Editing a nanobody against an EthD family reductase

The starting design is a nanobody modelled against an EthD family reductase from Actinomycetes, possibly just one domain of that protein. All structures here are computed, and each effect on binding is a prediction drawn from them, with nothing measured.

Target sequence: MYTIVILTRPMAGMGREDFLEHYRTTHYDLATKIPGLLYYQQAEVAHGAEGWGVGDEAFPTHVGLSTYTFASREDAEAGFASAEGVAVDADTGTFMDWPSVLFAPATVIQSFGSPV

Starting nanobody: QVQLVESGGGLVQAGASLRLSCAASGSISDGFILPMGWYRQAPGKQRELVAAIAYDSGNTNYADSVKGRFTISRDRAKNMVYLQMNSLKPEDTAVYYCNFRRYSSSGRYSSWGQGTQVTVSS

Structure prediction before any mutation:
């Protein structure tokens, strides 16, 4: 299993609420259509007392956490080469701050339960 | 970063063939490489995907308007991407761009070439 974890924040001039609205509607609808995608999850990064501190120098300001899982790296590449994958990537340019994206490819070690 | 140079455009008659080339220079092996592709933009229209190729697997995708006529390929050893365009039509007239995109540990990046003009006369 090949997993991509992506942390994102709003592009300049976009507020957190507008970012999350686009993320959970338009971006979600596009992302779930990627061929070969086995698992996709969106999460809002918690800030404040229950999460990353506001104004804390040690914590980044990222808002969205996306997980994409494919059977292999090759399947991930093929999915992102599809028309659906190209549309998802193009959509990122409309609401995400590209330079601050944090990207982590990973192999799943273990899983337990259903994440809902 | 990655620099891209397109070549192979020109003025041709309908039914002719052209082969576009895209030379990539710089480091292209870092991070997760999104598919390389050819895009085109006709006057007064938005830039559209023509063909994409996955860098490692070689899997391809084509716009419906070019399926069966255009073929994308790559030479990873030479950092080259090609677009073979057969049975050209006047509606294929556009500036053609090569695109390289990637995620790295600290950002998402896109590089475009300067474009090469393809003009198909009837």
């Amino acid at each position: 299993m090949y997993t991509i974890v992506i942390l994102t924040r709003p592009m300049a001039g976009m507020g957190r609420e507008d970012f999350l609205e686009h993320y959970r509607t338009t971006h979600y609808d596009l992302a779930t259509k990627i061929p070969g995608l086995l698992y996709y999850q969106q999460a809002e990064v918690a800030h404040g007392a229950e999460g990353w501190g506001v104004g804390d120098e040690a914590f980044p300001t990222h808002v969205g956490l996306s997980t994409y899982t494919f059977a292999s790296r090759e399947d991930a590449e093929a999915g992102f080469a599809s028309a659906e994958g190209v549309a998802v990537d193009a959509d990122t340019g409309t609401f995400m701050d590209w330079p601050s994206v944090l990207f982590a490819p990973a192999t799943v070690i273990q899983s337990f339960g259903s994440p809902v | 970063q990655v620099q891209l140079v397109e070549s192979g455009g020109g003025l041709v008659q309908a039914g002719a063939s052209l082969r576009l080339s895209c030379a990539a220079s710089g480091s292209i092996s870092d991070g997760f490489i999104l598919p390389m592709g050819w895009y085109r933009q006709a006057p007064g229209k938005q830039r559209e995907l023509v063909a994409a190729i996955a860098y490692d697997s070689g899997n391809t995708n084509y716009a419906d308007s070019v399926k069966g006529r255009f073929t994308i390929s790559r030479d990873r050893a030479k950092n080259m991407v090609y677009l073979q365009m057969n049975s050209l039509k006047p509606e294929d007239t556009a500036v053609y761009y090569c695109n390289f995109r990637r995620y790295s540990s600290s950002g998402r990046y896109s590089s475009w070439g300067q474009g090469t003009q393809v003009t198909v006369s009837s």

Residues are numbered sequentially along each chain, without an antibody numbering scheme. The binder sits across a helical stretch of the target and the neighboring strands. In CDR1, F32 lies against target Y2, I4, R73, A76, E77, F80 and F103, while L34 and P35 also meet target F80. In CDR2, D56 forms a salt bridge with target R73. From CDR3, R101 and R108 pair with target D89, and G107 hydrogen-bonds backbone to backbone with target V101. Each round edits the parent, meaning the best design so far.

1. Binder N59, in CDR2, rests on target A78. Is binding predicted to be better after N59R, or not? Not better; about the same, so the parent stays. The arginine rests on the same alanine, while binder F32 loses touch with target F80. In this pose the added charge finds no partner, which may be why it brings no gain.

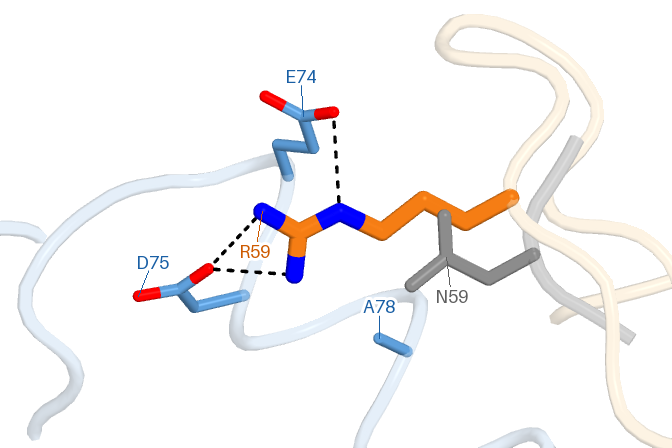
N59R beside target E74, D75 and A78, with the old side chain gray, the new one orange and the target's residues blue. Throughout, dashed lines are the polar contacts of just the one model drawn; the description keeps to bonds found in a majority of the models.

2. In CDR2, binder D56 pairs with target R73 and hydrogen-bonds to the backbone of target E77, close to that residue's like charge. Binder N61 touches target S82. Is the variant with D56K and N61W predicted to be the better binder? No, predicted worse, and both edits are dropped. It has no reliable pose. Lysine would put a positive charge beside target R73, and tryptophan may crowd the surface, but their effects cannot be separated.

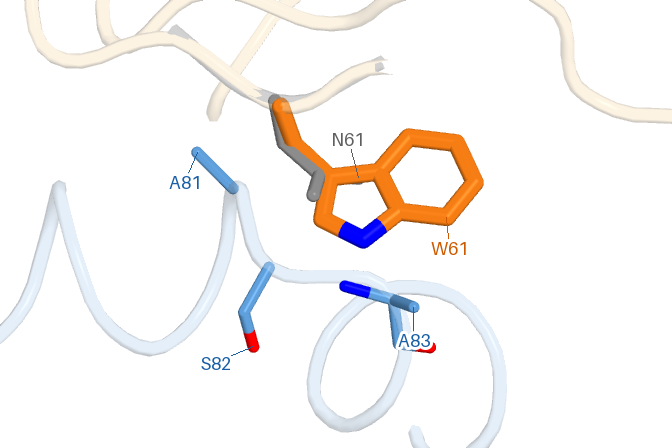
N61W near target A81, S82 and A83, with the variant laid onto the parent's pose.

3. Binder I33, in CDR1, only grazes target R73 and E77, while Y103, in CDR3, sits against target I6, V101 and F103. What's the predicted binding outcome of I33K with Y103N? No meaningful shift, and the parent stays. Neither new residue holds a consistent contact, and the binder docks differently. That rearrangement may mask the loss of the tyrosine's packing.

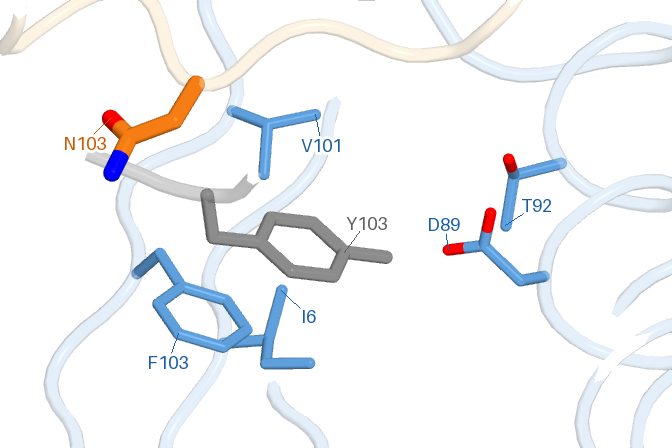
Y103N with target I6, D89, T92, V101 and F103.

4. Binder N61 lies against target S82. Is binding expected to be better after N61I, or not? Not better; essentially unchanged, so the edit is set aside. The pose shifts and the isoleucine meets target V86, but binder L49 loses that valine and P35 loses target F80. Hydrophobic contact seems to be traded rather than added.

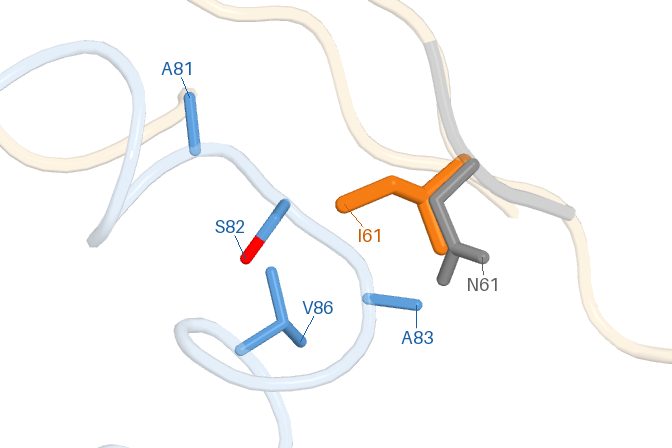
N61I near target A81, S82, A83 and V86, with the old binder laid onto the new pose.

5. Binder P35, in CDR1, rests on target F80 and A81, and S106, in CDR3, brushes target P99 and V101. Is the variant with P35M and S106H predicted to bind better? No, predicted comparable, and neither edit is kept. In a different pose, the methionine reaches target V86 and D89, while the histidine finds no lasting partner. The new arrangement apparently offers about as much as the old.

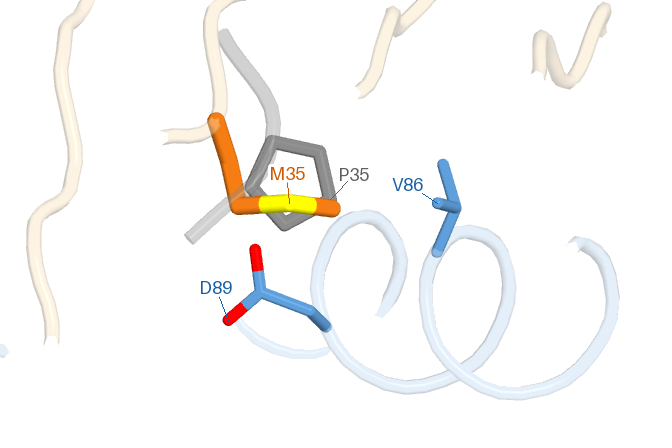
P35M beside target V86 and D89, with the old binder laid onto the new pose.

6. In CDR3, binder R101 forms a salt bridge with target D89, and Y103 lies on target I6, V101 and F103. What's the computed binding outcome of R101Y with Y103H? A reduction, so the parent stands. No dependable pose emerges. Tyrosine cannot replace the arginine's charge, and histidine is smaller and more polar than the ring it replaces, so either edit could be responsible.

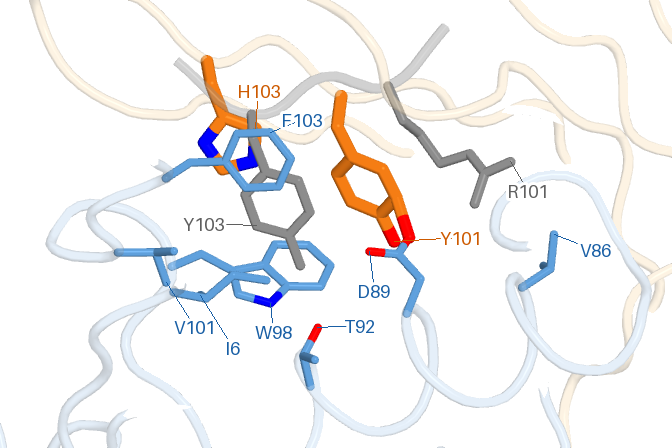
R101Y and Y103H among target I6, D89, W98, V101 and F103.

7. Binder S104, in CDR3, makes only glancing contact with target F103. Is binding predicted to be better after S104R, or not? Better, yes, and this variant becomes the parent. The arginine itself hardly meets the target. Its neighbor S105, however, gains a backbone-to-backbone hydrogen bond with target F103, while binder R108 loses its packing on target V101. The benefit is probably indirect, with the loop settling against the target's strand.

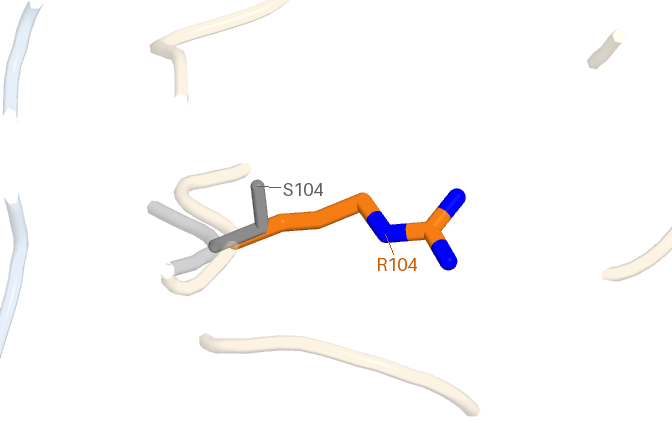
S104R, with no target residue close enough to be drawn.

8. Binder S105 makes that backbone bond to target F103. Binder R108 pairs with target D89, lies against target W98 and bonds to its backbone. Is the variant with S105A and R108N predicted to be the better binder? No, predicted far worse, and it is discarded. The binder has no well-defined pose. Asparagine lacks the charge and reach to serve both the aspartate and the tryptophan, a plausible cause, though S105A may contribute.

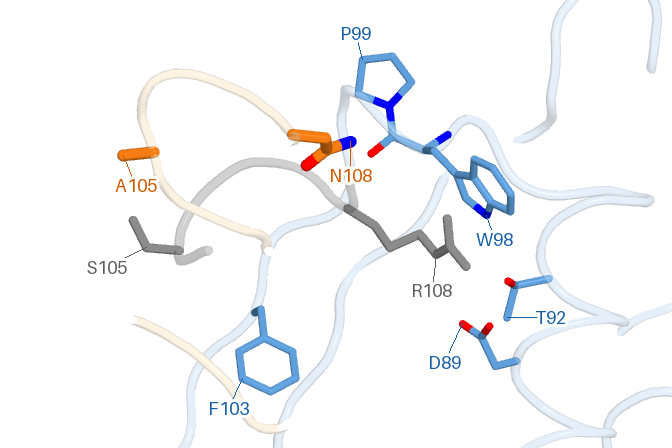
S105A and R108N near target D89, W98 and F103, with the variant laid onto the parent's pose.

9. Binder P35 sits on target F80 and A81, and N61 now touches target S82 and A83. What's the predicted binding outcome of P35I with N61I? A large improvement, and both edits join S104R in the parent. I35 keeps the proline's partners, and I61 settles on target A81. Binder F32 gains a hydrogen bond to target R73 through the backbone and a contact with target P105, and I33 meets target A76. Meanwhile F32 leaves target F80, Y103 leaves target V101, and D56 loses its backbone bond to target E77. Branched hydrophobic side chains likely suit this exposed phenylalanine and alanine, and removing proline may let CDR1 reseat. N61I alone was neutral on an earlier parent, but P35I has no solo test, so the credit goes to the pair.

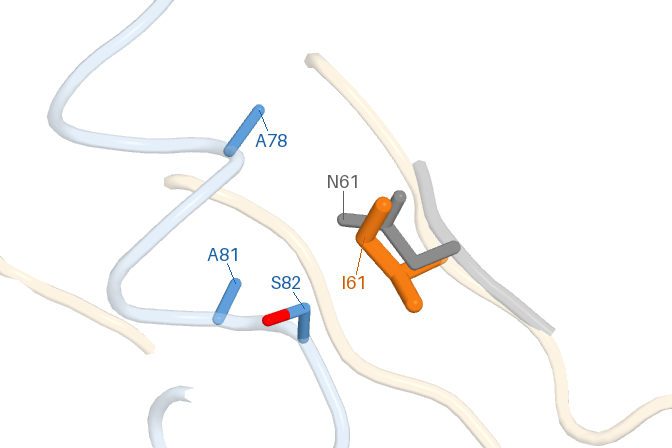
N61I beside target A78, A81 and S82, with the old binder laid onto the new pose.

10. Binder I33 now nestles against target A76, E77 and F80, while S106 skims target P99, V101 and L102. Is binding expected to be better after I33N and S106F, or not? Not. It's far worse, and the parent stays. The pose changes, leaving the asparagine without a stable contact and the phenylalanine on target I6, F80 and F103. A polar residue may loosen CDR1's hold on the helix, or the new ring may draw CDR3 elsewhere.

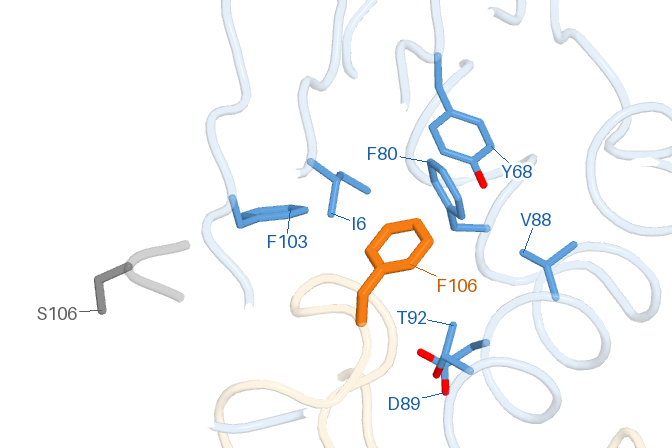
S106F among target I6, F80, D89 and F103, with the old binder laid onto the new pose.

11. Binder Y103 now lies against target F80 and F103 and hydrogen-bonds to target D89. Is the Y103V variant predicted to be the better binder? No, predicted far worse, so the tyrosine stays. The variant finds no reliable pose. Valine is short and has neither ring nor hydroxyl, so it probably cannot fill the space by the phenylalanines, and it cannot bond to the aspartate.

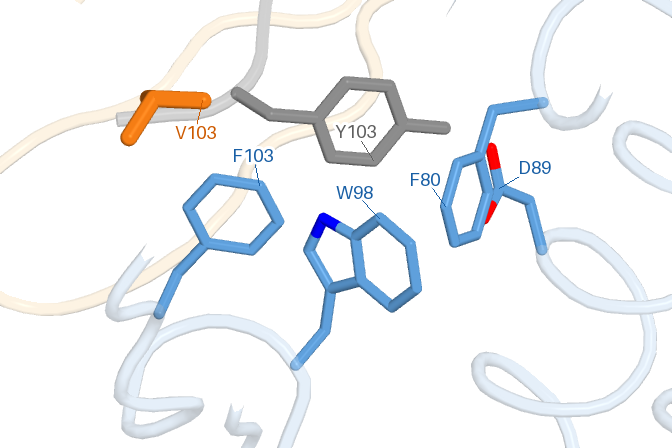
Y103V with target F80, D89, W98 and F103.

12. Binder S105 bonds to the backbone of target F103, and G107 lightly touches target V101 and F103. What's the computed binding outcome of S105N with G107M? A large reduction, and neither edit is kept. The asparagine has no consistent contact, and the methionine lands on target P99. As the pose shifts, binder F32, I33 and A54 lose target I4, A76 and E77, respectively. Larger side chains may push CDR3 off the strand and disturb the other loops with it.

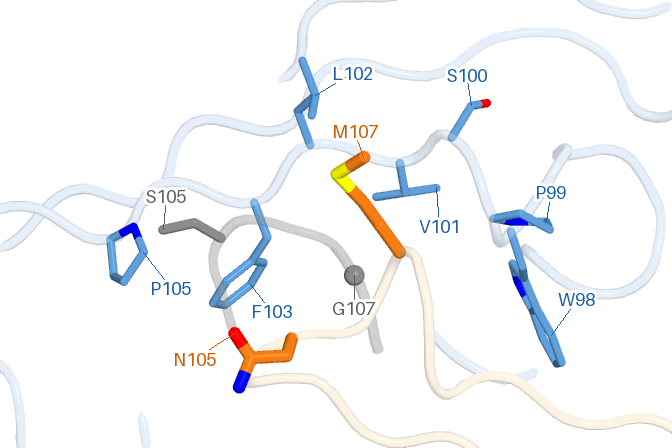
S105N and G107M along target P99, V101, L102 and F103.

13. Binder Y103 still links target F80 and F103 with target D89. Is binding predicted to be better after Y103L, or not? Not. It's much worse, and the parent is unchanged. Again no dependable pose appears. Leucine is larger than valine yet also fails, suggesting that this pose needs the aromatic ring, the hydroxyl or both. The neutral result with asparagine in round 3 involved another parent, a second edit and a different pose.

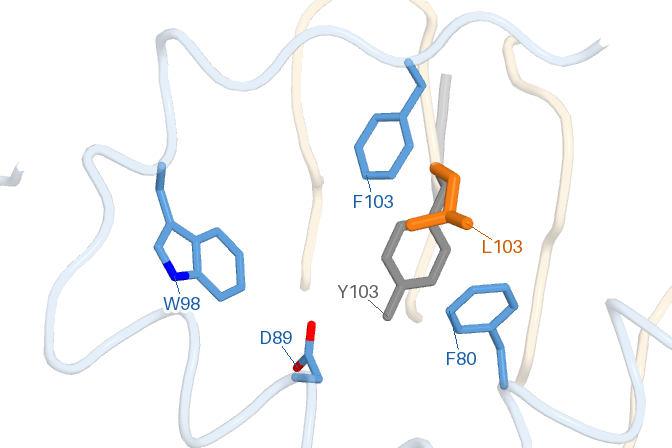
Y103L with target F80, D89, W98 and F103.

14. Binder N59 now just brushes target E74, and S106 sits at the fringe of target P99, V101 and L102. Is the variant with N59R and S106Y predicted to bind better? Yes, predicted better, and both edits pass into the parent. R59 forms a salt bridge with target D75 and rests on target A78. Y106 lies against target L102, and framework L49 picks up target A83. The arginine made no such bridge in round 1, so intervening edits may have brought the acid within reach. Either the charge pair or the new ring's packing could supply the gain.

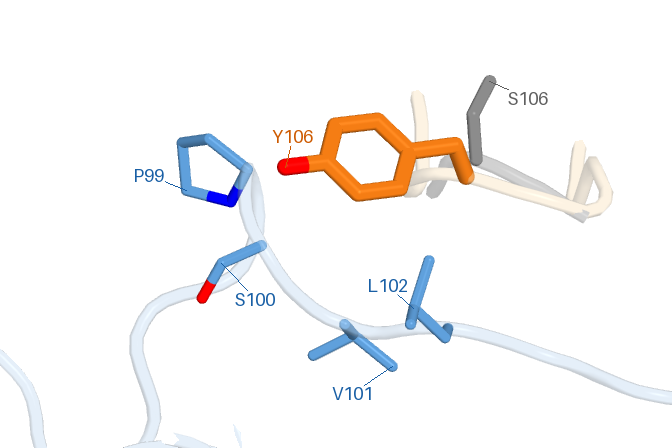
S106Y beside target P99, S100, V101 and L102.

15. Binder A54, in CDR2, touches target E77, while R108 pairs with target D89 and lies on target W98. What's the predicted binding outcome of A54R with R108G? A large reduction, so the parent stays. The binder docks differently, with R54 on target A81 and V86 and paired with target D89. The glycine only grazes target W98, P99 and V101. Supplying the aspartate's partner from another loop apparently does not make up for the original arrangement, though neither edit is tested alone.

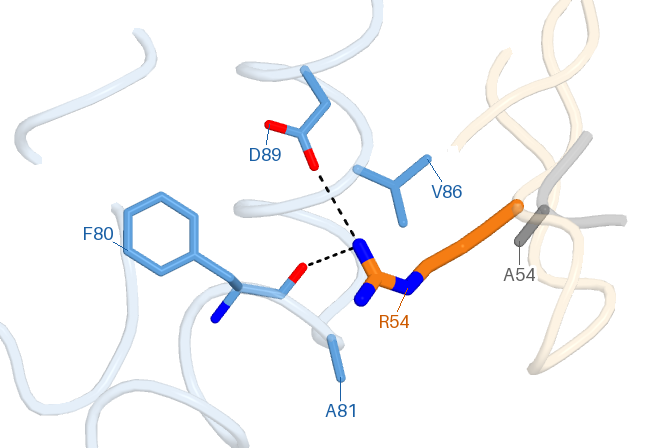
A54R near target F80, A81, V86 and D89, with the old binder laid onto the new pose.

16. Binder S105 and G107 bond backbone to backbone with target F103 and V101, respectively. Is binding expected to be better after S105A and G107K, or not? Not. It's far worse, and both edits are dropped. A105 keeps its bond, but K107 loses the glycine's and scarcely meets the target. Binder S57 gains contact with target E74, and R108 with target F103. As in round 12, position 107 may need glycine's small size or flexibility, although position 105 changes both times.

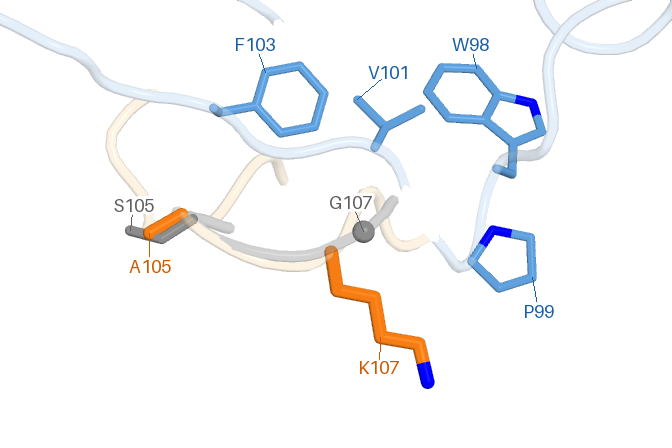
S105A and G107K beside target W98, P99, V101 and F103.

The best design overall is the parent from round 14, carrying P35I, N59R, N61I, S104R and S106Y. It is predicted to bind far better than the start, with a confidently modelled interface.

Final nanobody: QVQLVESGGGLVQAGASLRLSCAASGSISDGFILIMGWYRQAPGKQRELVAAIAYDSGRTIYADSVKGRFTISRDRAKNMVYLQMNSLKPEDTAVYYCNFRRYRSYGRYSSWGQGTQVTVSS

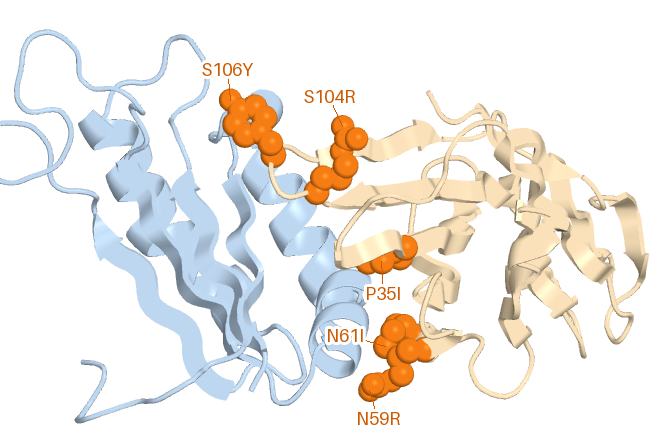
The whole final complex, with the target pale blue, the binder pale orange and the side chains that differ from the start as orange spheres.

What does this target want from a binder? The predictions favor hydrophobic cover along its stretch from A76 to A81, supplied by isoleucines at binder positions 33, 35 and 61, with binder F32 reaching target I4, F103 and P105. They favor complementary charges around that patch: binder D56 for target R73, R59 for target D75, and R101 and R108 for target D89, with R108 also lying on target W98. The clearest single requirement in this pose is tyrosine at binder position 103, which meets target F80, F103 and D89 together. Along the target's strand, the favored CDR3 makes backbone bonds through S105 and G107, lays Y106 on target L102, and has arginine at 104, apparently for an indirect effect.

The predictions argue against valine or leucine at binder position 103. With less certainty, because those edits came in pairs, they also argue against reversing the charge at 56, removing the arginine at 101 or 108, making 33 polar once it packs on the helix, and putting a long side chain at 107.